A helical minibinder against a DUF982 protein

The binder covers a largely helical surface of a DUF982 domain-containing protein from Rhizobiaceae, where nonpolar side chains lie among acidic and basic ones. It is an 83-residue minibinder, and it meets this surface mainly with its second and third helices. All structures and binding outcomes described here come from computation, not from measurement.

Target sequence: MSTIDPKHWSKPVTFRVGPGLTFTVTNTEDAARYLLDRWSGEAGPAHKMARQACLDVLAEGLEPEEARSAFIAACEEAGMEVMPEGFHTRPQPRPKKKKGW

Starting binder: SLREVVRRVVRVLRRRGNHTLATQLRLASSLYMDSPRPDPRDLRRIIDILERLLRDNSPGAPRLVIRAIRYIIRVARRAEANQ

In silico complex, binder last:
């Protein structure tokens, strides 16, 4: 049994809003608050669809992953780079050299 | 005004720890206020969600919150009828 947050997502979304400034969102309620409180870019059609998806998910009319997908689209609309899965781990998959002690 | 009603109710809900309902009301009101010409499908969806929220929260919510949700529904229905 996992700990359930309001409409938790199986995969987080990490995105960049400026140089050295990234945020990570892991659930629908936090995504909704970000869309409403912290949105710094233009609020276009994808932003609206993300708010609609979040509302539907919180009202239990839509699966949480639908809000995640809509939130990603809103980030892309606003020019925020969405990071690949696993960004918070080291992004360089290959060690540069082997180290001894 | 609608903006002021929502702000006041959200403050009450947050103070009482009902963050999910506060977020739902903020989302619904933002979608209604987003366009001077609301899409009729968006209005109907918002009204349906607000009516469900009213039913689900009536037993436990303060009277101010219930009255505010009813007010928002009334405003949205008026806008729908004027389409």
């Amino acid at each position: 049994m996992s700990t359930i947050d309001p409409k938790h997502w199986s995969k987080p979304v990490t995105f960049r809003v400026g140089p050295g400034l990234t945020f990570t969102v892991t659930n629908t309620e936090d995504a909704a608050r970000y869309l409403l409180d912290r949105w710094s870019g233009e609020a276009g059609p994808a932003h609206k669809m993300a708010r609609q998806a979040c509302l539907d998910v919180l009202a239990e009319g839509l699966e949480p992953e639908e809000a995640r997908s809509a939130f990603i689209a809103a980030c892309e609309e606003a020019g925020m780079e969405v990071m690949p899965e696993g960004f918070h781990t080291r992004p360089q998959p290959r060690p540069k050299k082997k180290k001894g002690w | 005004s609608l903006r002021e009603v929502v702000r006041r109710v959200v403050r009450v809900l947050r103070r009482r720890g009902n963050h999910t309902l506060a977020t739902q009301l903020r989302l619904a009101s933002s979608l209604y206020m987003d366009s001077p010409r609301p899409d009729p499908r968006d209005l109907r969806r918002i009204i349906d969600i607000l009516e469900r929220l009213l039913r689900d929260n009536s037993p436990g919510a303060p009277r101010l919150v219930i009255r505010a949700i009813r007010y928002i529904i009334r405003v949205a229905r008026r806008a729908e009828a004027n389409q």

In the starting model, the binder's helix 2 lies across the target, with Leu27 against the target's Ala32, Leu36, Arg51, Cys54 and Leu55. The binder's Arg26, Asp34, Asp42 and Arg45 form salt bridges with the target's Asp37, Arg51, Lys48 and Asp56, respectively. Each variant makes its changes to the binder on the running best, initially this starting design.

Per the predictions, R26F/L27N/S30W appears to compromise binding severely. All three changes fall on helix 2 and remove, in order, the charge that pairs with the target's Asp37, the leucine in the nonpolar patch, and a serine that hydrogen-bonds to the target's Arg51. The variant has no reliable docked structure, so its new contacts are unknown.

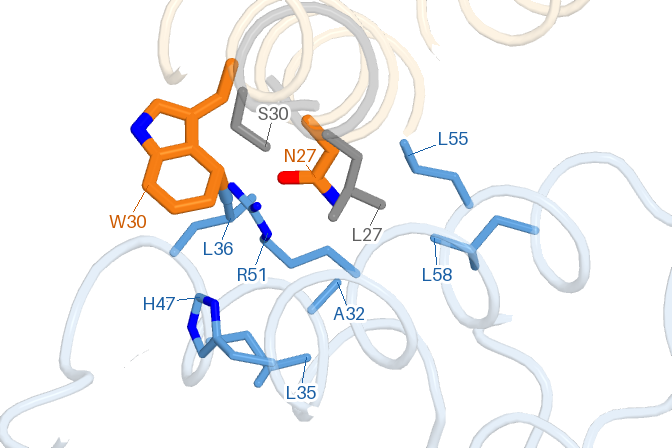
L27N and S30W near the target's Leu36, Arg51 and Leu55, with old side chains in gray, new ones in orange and target residues in blue. Dashes in these pictures mark polar contacts in a single prediction; the description keeps to bonds found in a majority of the models.

With L27A/I49K/R52L, the binder is predicted to hold the target far less firmly. Its Ala27 only grazes the target's Leu36, Arg51 and Leu55. On helix 3, Lys49 keeps isoleucine's contact with the target's Leu55 and trades the one with Ala59 for a salt bridge to Asp56, while Leu52 loses a marginal contact. A new ion pair apparently cannot make up for the space that alanine leaves unfilled.

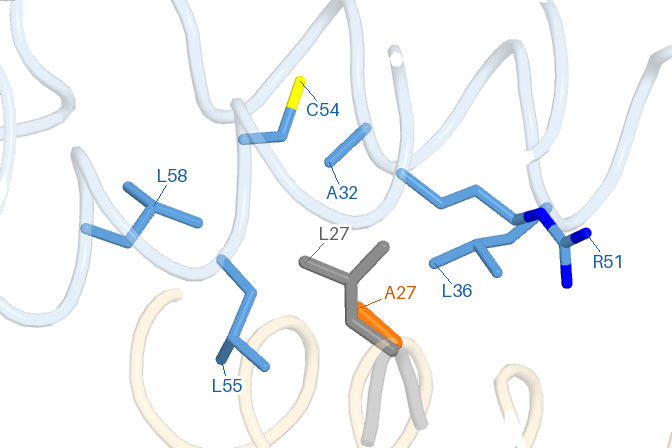
L27A among the target's Ala32, Leu36, Cys54 and Leu55.

The R26K/L27K/L31I variant's computed affinity is much lower than that of the running best, and no dependable pose emerges. Lysine at binder position 27 would bring a charge into mostly nonpolar surroundings beside the target's Arg51, a likely penalty. The milder changes shorten the partner of the target's Asp37 and reshape the side chain resting on its Arg51 and Gln52.

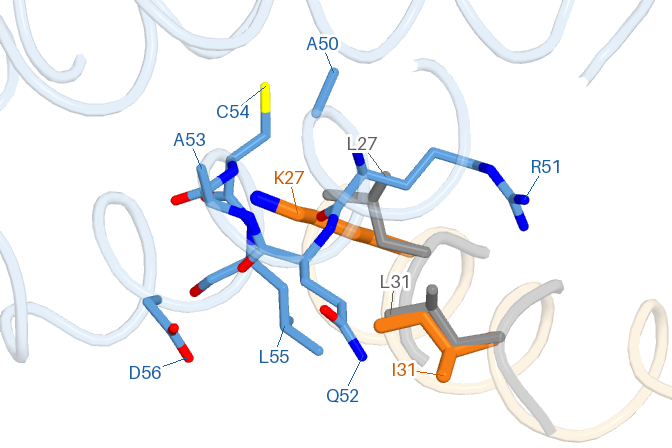
L27K and L31I, laid onto the earlier design's pose, beside the target's Arg51, Gln52 and Leu55.

T23V/S29Y/R45E versus the running best: weaker, as modelled. The binder's Val23 rests on the target's Arg33, whereas threonine lay on Glu29, and Tyr29 picks up the target's terminal Trp101. Glu45 loses the salt bridge to the target's Asp56, as expected when an acid replaces a base. The binder's Thr20 also loses a backbone hydrogen bond to the target's Glu29.

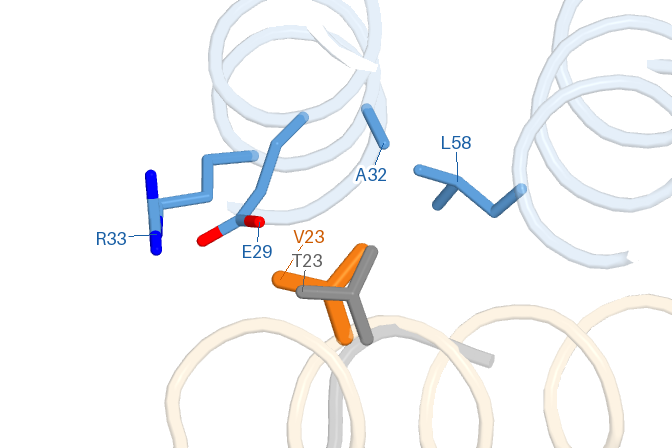
T23V near the target's Glu29, Ala32 and Arg33.

The calculations suggest that D34N/D39I/D42Y compromises binding. The binder's neutral Asn34 no longer holds the target's Arg51, and its Ile39, in a loop, merely brushes Lys48. Tyr42 exchanges a salt bridge with the target's Lys48 for packing and a hydrogen bond with Gln52. Removing acids opposite these basic residues plausibly costs more than the tyrosine returns.

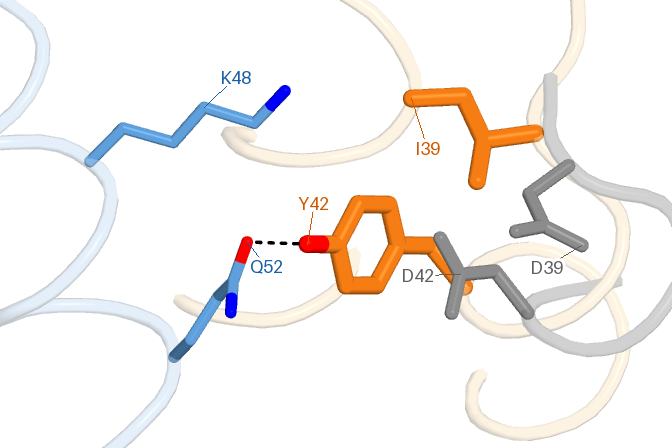
D42Y and D39I near the target's Lys48 and Gln52, with the old binder laid onto the new pose.

With R14Q/R45K/R52Y, the binder is expected to hold the target less firmly. Its Lys45 preserves the salt bridge to the target's Asp56 and adds packing on Leu55. Its Arg14 on helix 1 and Arg52 on helix 3 had only skimmed the target, near Asp37 and Glu60, and their replacements make no lasting contact. Weaker long-range attraction is possible, but the contacts offer no clear explanation.

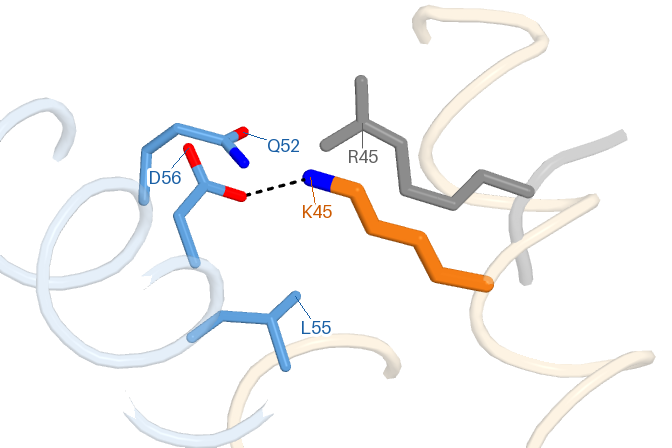
R45K beside the target's Gln52, Leu55 and Asp56, with the old binder laid onto the new pose.

Seemingly, the L27Q/S30L/D42F variant's predicted affinity is far below that of the running best, and its placement on the target is uncertain. The changes put a polar amide into the nonpolar patch, and nonpolar groups where a hydroxyl and a carboxylate met the target's Arg51 and Lys48. Each is a plausible mismatch.

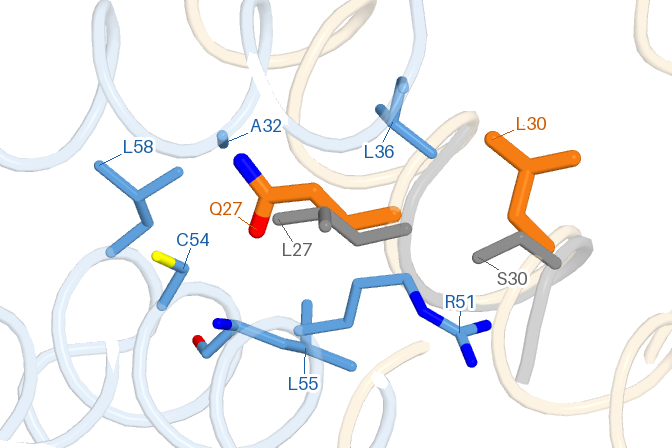
L27Q and S30L, laid onto the earlier design's pose, near the target's Leu36, Arg51 and Leu55.

I46L/L53A/N57H versus the running best: stronger, by prediction. None of these helix 3 positions makes steady contact with the target, before or after. Elsewhere, the binder's His19, Gln24 and Arg45 gain packing on the target's Ile4, Ala59 and Leu55, respectively. Its Thr20 loses its hydrogen bonds to the target's Glu29, and its Asp42 leaves Lys48 and engages Gln52. The effect is presumably indirect, perhaps through the way the helices settle together. This variant becomes the running best, and all three changes carry forward.

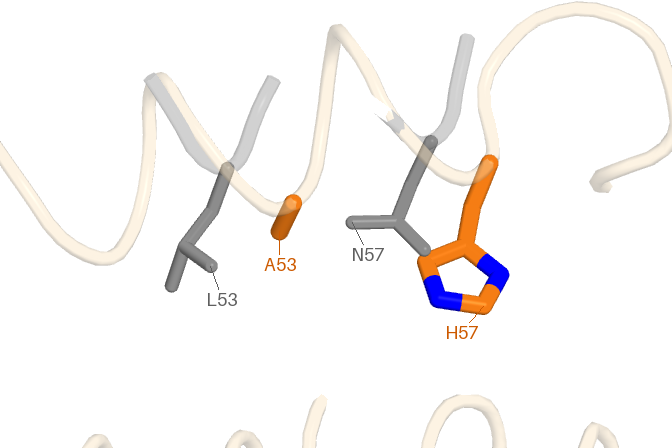
L53A and N57H, with the old binder laid onto the new pose and no target residue close enough to draw.

Per the predictions, L31K/D34Q/I49F appears to weaken binding greatly, leaving no trustworthy pose. The binder's Leu31 had packed on the target's Lys48, Arg51 and Gln52. Lysine would add positive charge there just as the change at position 34 removes the acid paired with Arg51, which suggests repulsion. Phenylalanine also demands more room than isoleucine beside the target's Leu55.

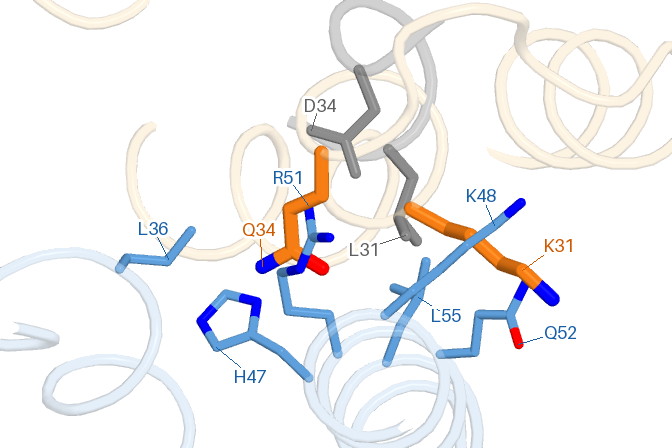
L31K and D34Q, laid onto the earlier design's pose, near the target's Lys48, Arg51 and Gln52.

With L27Q/A28S/L31F, the modelled binder holds the target much less firmly and cannot be placed with confidence. Its position 27 again turns polar, as does position 28, which had lightly touched the target's Leu55. A rigid ring replaces the leucine against the target's Arg51 and Gln52. Poorer nonpolar fit along helix 2 is a reasonable inference.

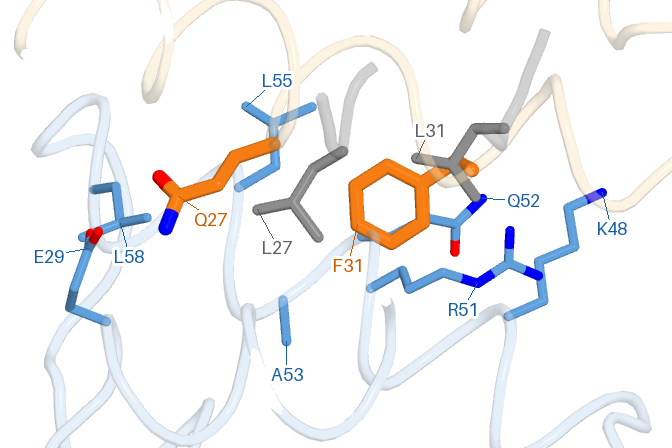
L27Q and L31F, laid onto the earlier design's pose, near the target's Arg51, Gln52 and Leu55.

The L27K/L31I/R45Q variant's expected affinity is far lower than that of the running best, again without a reliable structure. It also lacks the charge that paired with the target's Asp56. The same two leucine replacements fared similarly alongside R26K, which points to that pair without separating its members.

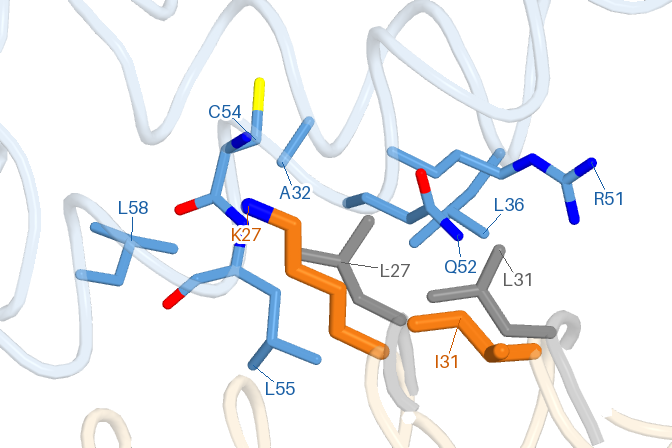
L27K and L31I, laid onto the earlier design's pose, near the target's Leu36, Arg51 and Leu55.

R26Q/D34E/R45Q versus the running best: weaker, as computed. The binder's Glu34 keeps the salt bridge to the target's Arg51. Its Gln26 still packs on the target's Leu36, and its Gln45 packs on Leu55 and hydrogen-bonds to Gln52, but the salt bridges to Asp37 and Asp56 are gone. The binder's Arg14 also approaches the like-charged Arg33 of the target. Glutamine seems to replace arginine's packing but not its electrostatic contribution.

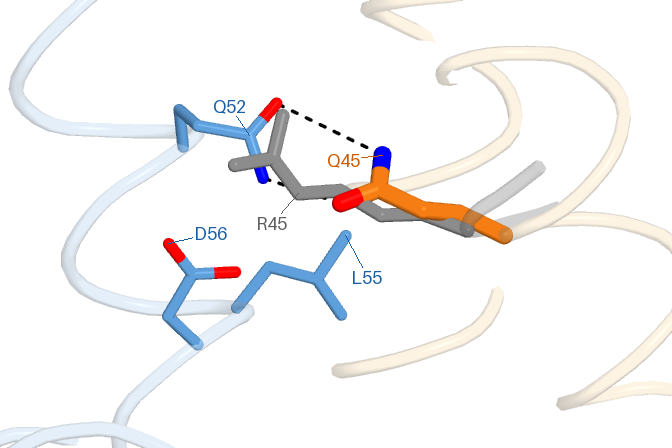
R45Q beside the target's Gln52, Leu55 and Asp56.

The calculations suggest that H19E/R26L/L31Y sharply compromises binding. The binder's Tyr31 retains leucine's contacts and adds a hydrogen bond to the backbone of the target's Gln52. However, Glu19 gives up histidine's packing on the target's Ile4, and Leu26 keeps Leu36 but cannot pair with Asp37. The binder's Arg14 again nears the target's Arg33. These costs may contribute, though they do not clearly explain so large a drop.

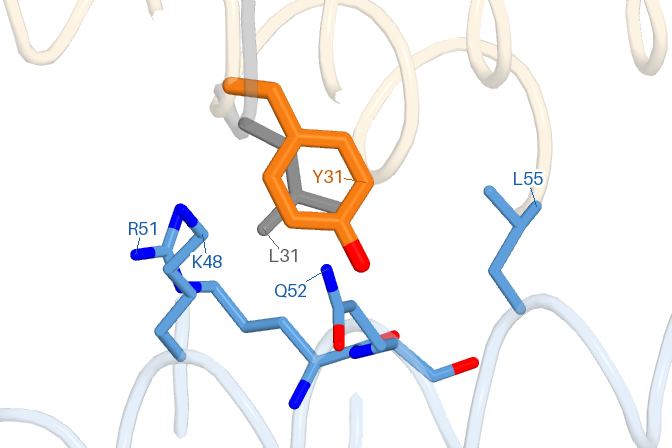
L31Y beside the target's Lys48, Arg51 and Gln52.

With Q24W/R26I/A28Y, the binder is predicted to hold the target far less firmly. Its Trp24 covers the target's Leu55, Leu58 and Ala59, as glutamine did, and its backbone partner for hydrogen bonding switches from Leu58 to Leu55. Its Tyr28, like alanine, scarcely reaches the target. The whole binder shifts, perhaps to accommodate the rings. Its Thr20 regains the target's Glu29, but the salt bridges from positions 26 and 34 are both lost.

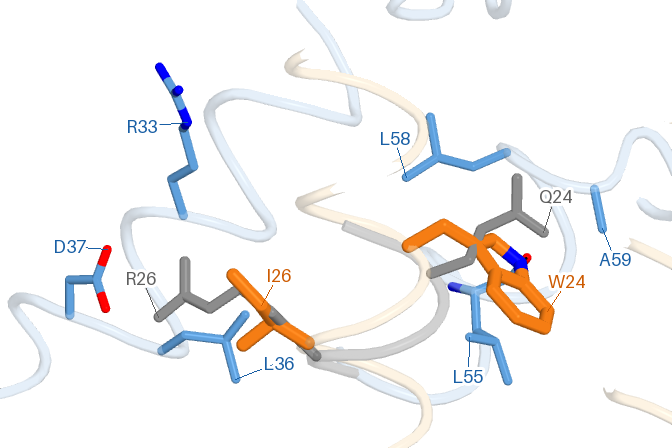
Q24W and R26I near the target's Leu36, Asp37, Leu55 and Leu58.

Seemingly, the N18D/Q24M/I72M variant's computed affinity is higher than that of the running best. The binder's Met24 keeps the packing on the target's Leu55, Leu58 and Ala59 while giving up the hydrogen bond to the Leu58 backbone. A flexible, nonpolar chain plausibly suits these aliphatic neighbors. Yet Asp18 in a loop and Met72 on helix 4, though without steady target contacts, may also contribute. All three changes carry forward into the new running best.

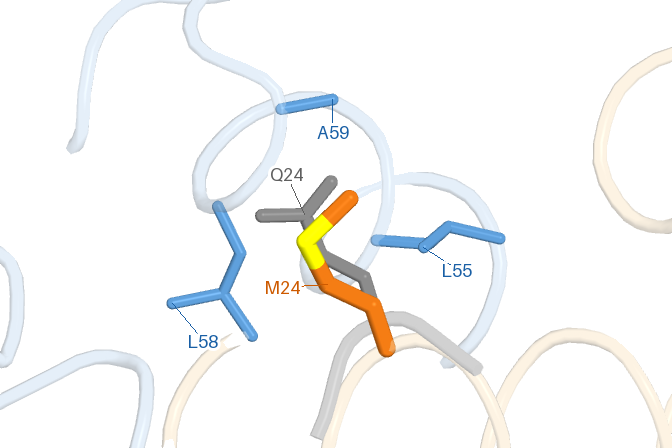
Q24M beside the target's Leu55, Leu58 and Ala59.

H19R/S30A/D42R versus the running best: weaker, as modelled. The binder's Arg19 lies on the target's Glu29 instead of Ile4. Its Ala30 loses serine's hydrogen bonding to the target's Arg51, and its Arg42 still packs on Gln52 but no longer hydrogen-bonds to it. New contacts from helix 3 to the target's Ala59 apparently do not offset these losses.

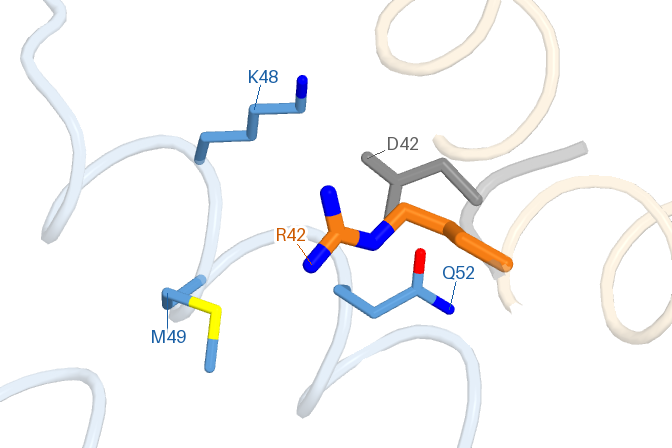
D42R near the target's Lys48, Met49 and Gln52, with the old binder laid onto the new pose.

Per the predictions, R26M/D42P/R45K appears to compromise binding severely. The binder's Lys45 keeps the salt bridge to the target's Asp56, but its Met26 retains only the packing on Leu36 and loses Asp37. Its Pro42 hardly reaches the target's Gln52 and might disturb helix 3, since proline lacks a backbone amide hydrogen. The binder's His19 also leaves the target's Ile4.

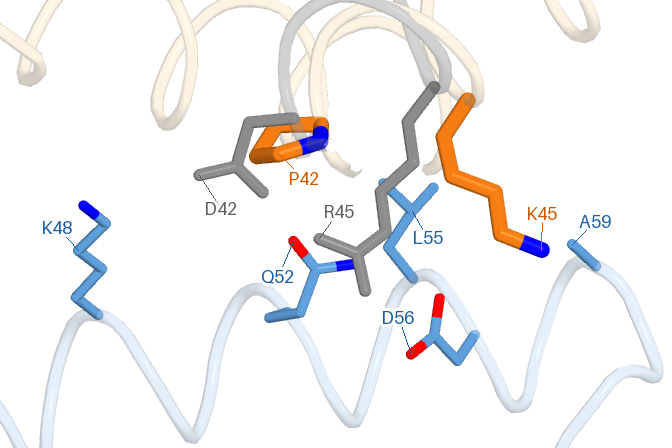
R45K and D42P near the target's Lys48, Gln52 and Asp56.

The best design overall combines I46L/L53A/N57H with N18D/Q24M/I72M. It is predicted to bind far better than the starting design, with a confidently modelled interface, although only Met24 among its changes steadily touches the target.

Final binder: SLREVVRRVVRVLRRRGDHTLATMLRLASSLYMDSPRPDPRDLRRLIDILERALRDHSPGAPRLVIRAIRYMIRVARRAEANQ

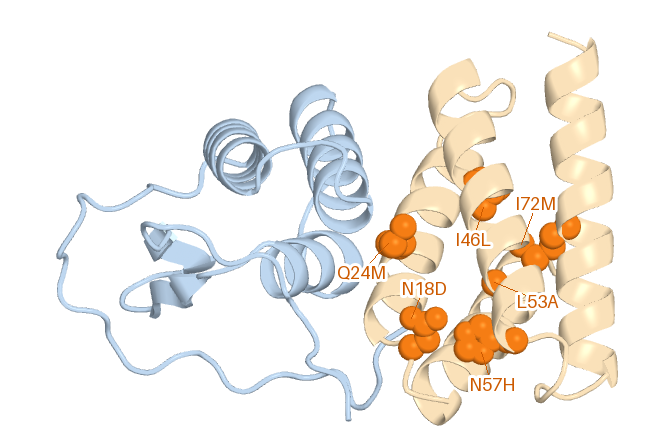
The whole final complex, with the target in pale blue, the binder in pale orange and side chains that differ from the start as orange spheres.

Because every variant combines changes, the preferences of single positions remain inferences. The predictions favor a nonpolar center on the binder's helix 2: Leu27 in the patch formed by the target's Ala32, Leu36, Cys54 and Leu55, Leu31 against its Lys48, Arg51 and Gln52, and a flexible chain such as Met24 over its Leu55, Leu58 and Ala59. The binder's Ile49 and His19 extend this packing to the target's Leu55 and Ile4.

Around that center, the predictions favor matched polar partners: arginines at binder positions 26 and 45 for the target's Asp37 and Asp56, a small hydroxyl at 30 and an acid at 34 for its Arg51, and aspartate at 42 for its Gln52. They disfavor shrinking binder position 27 or making it polar, replacing Leu31, crowding positions 24 and 28 with rings, and giving up the flanking salt bridges for packing alone. Positions that do not touch the target are also worth varying, provided these contacts survive.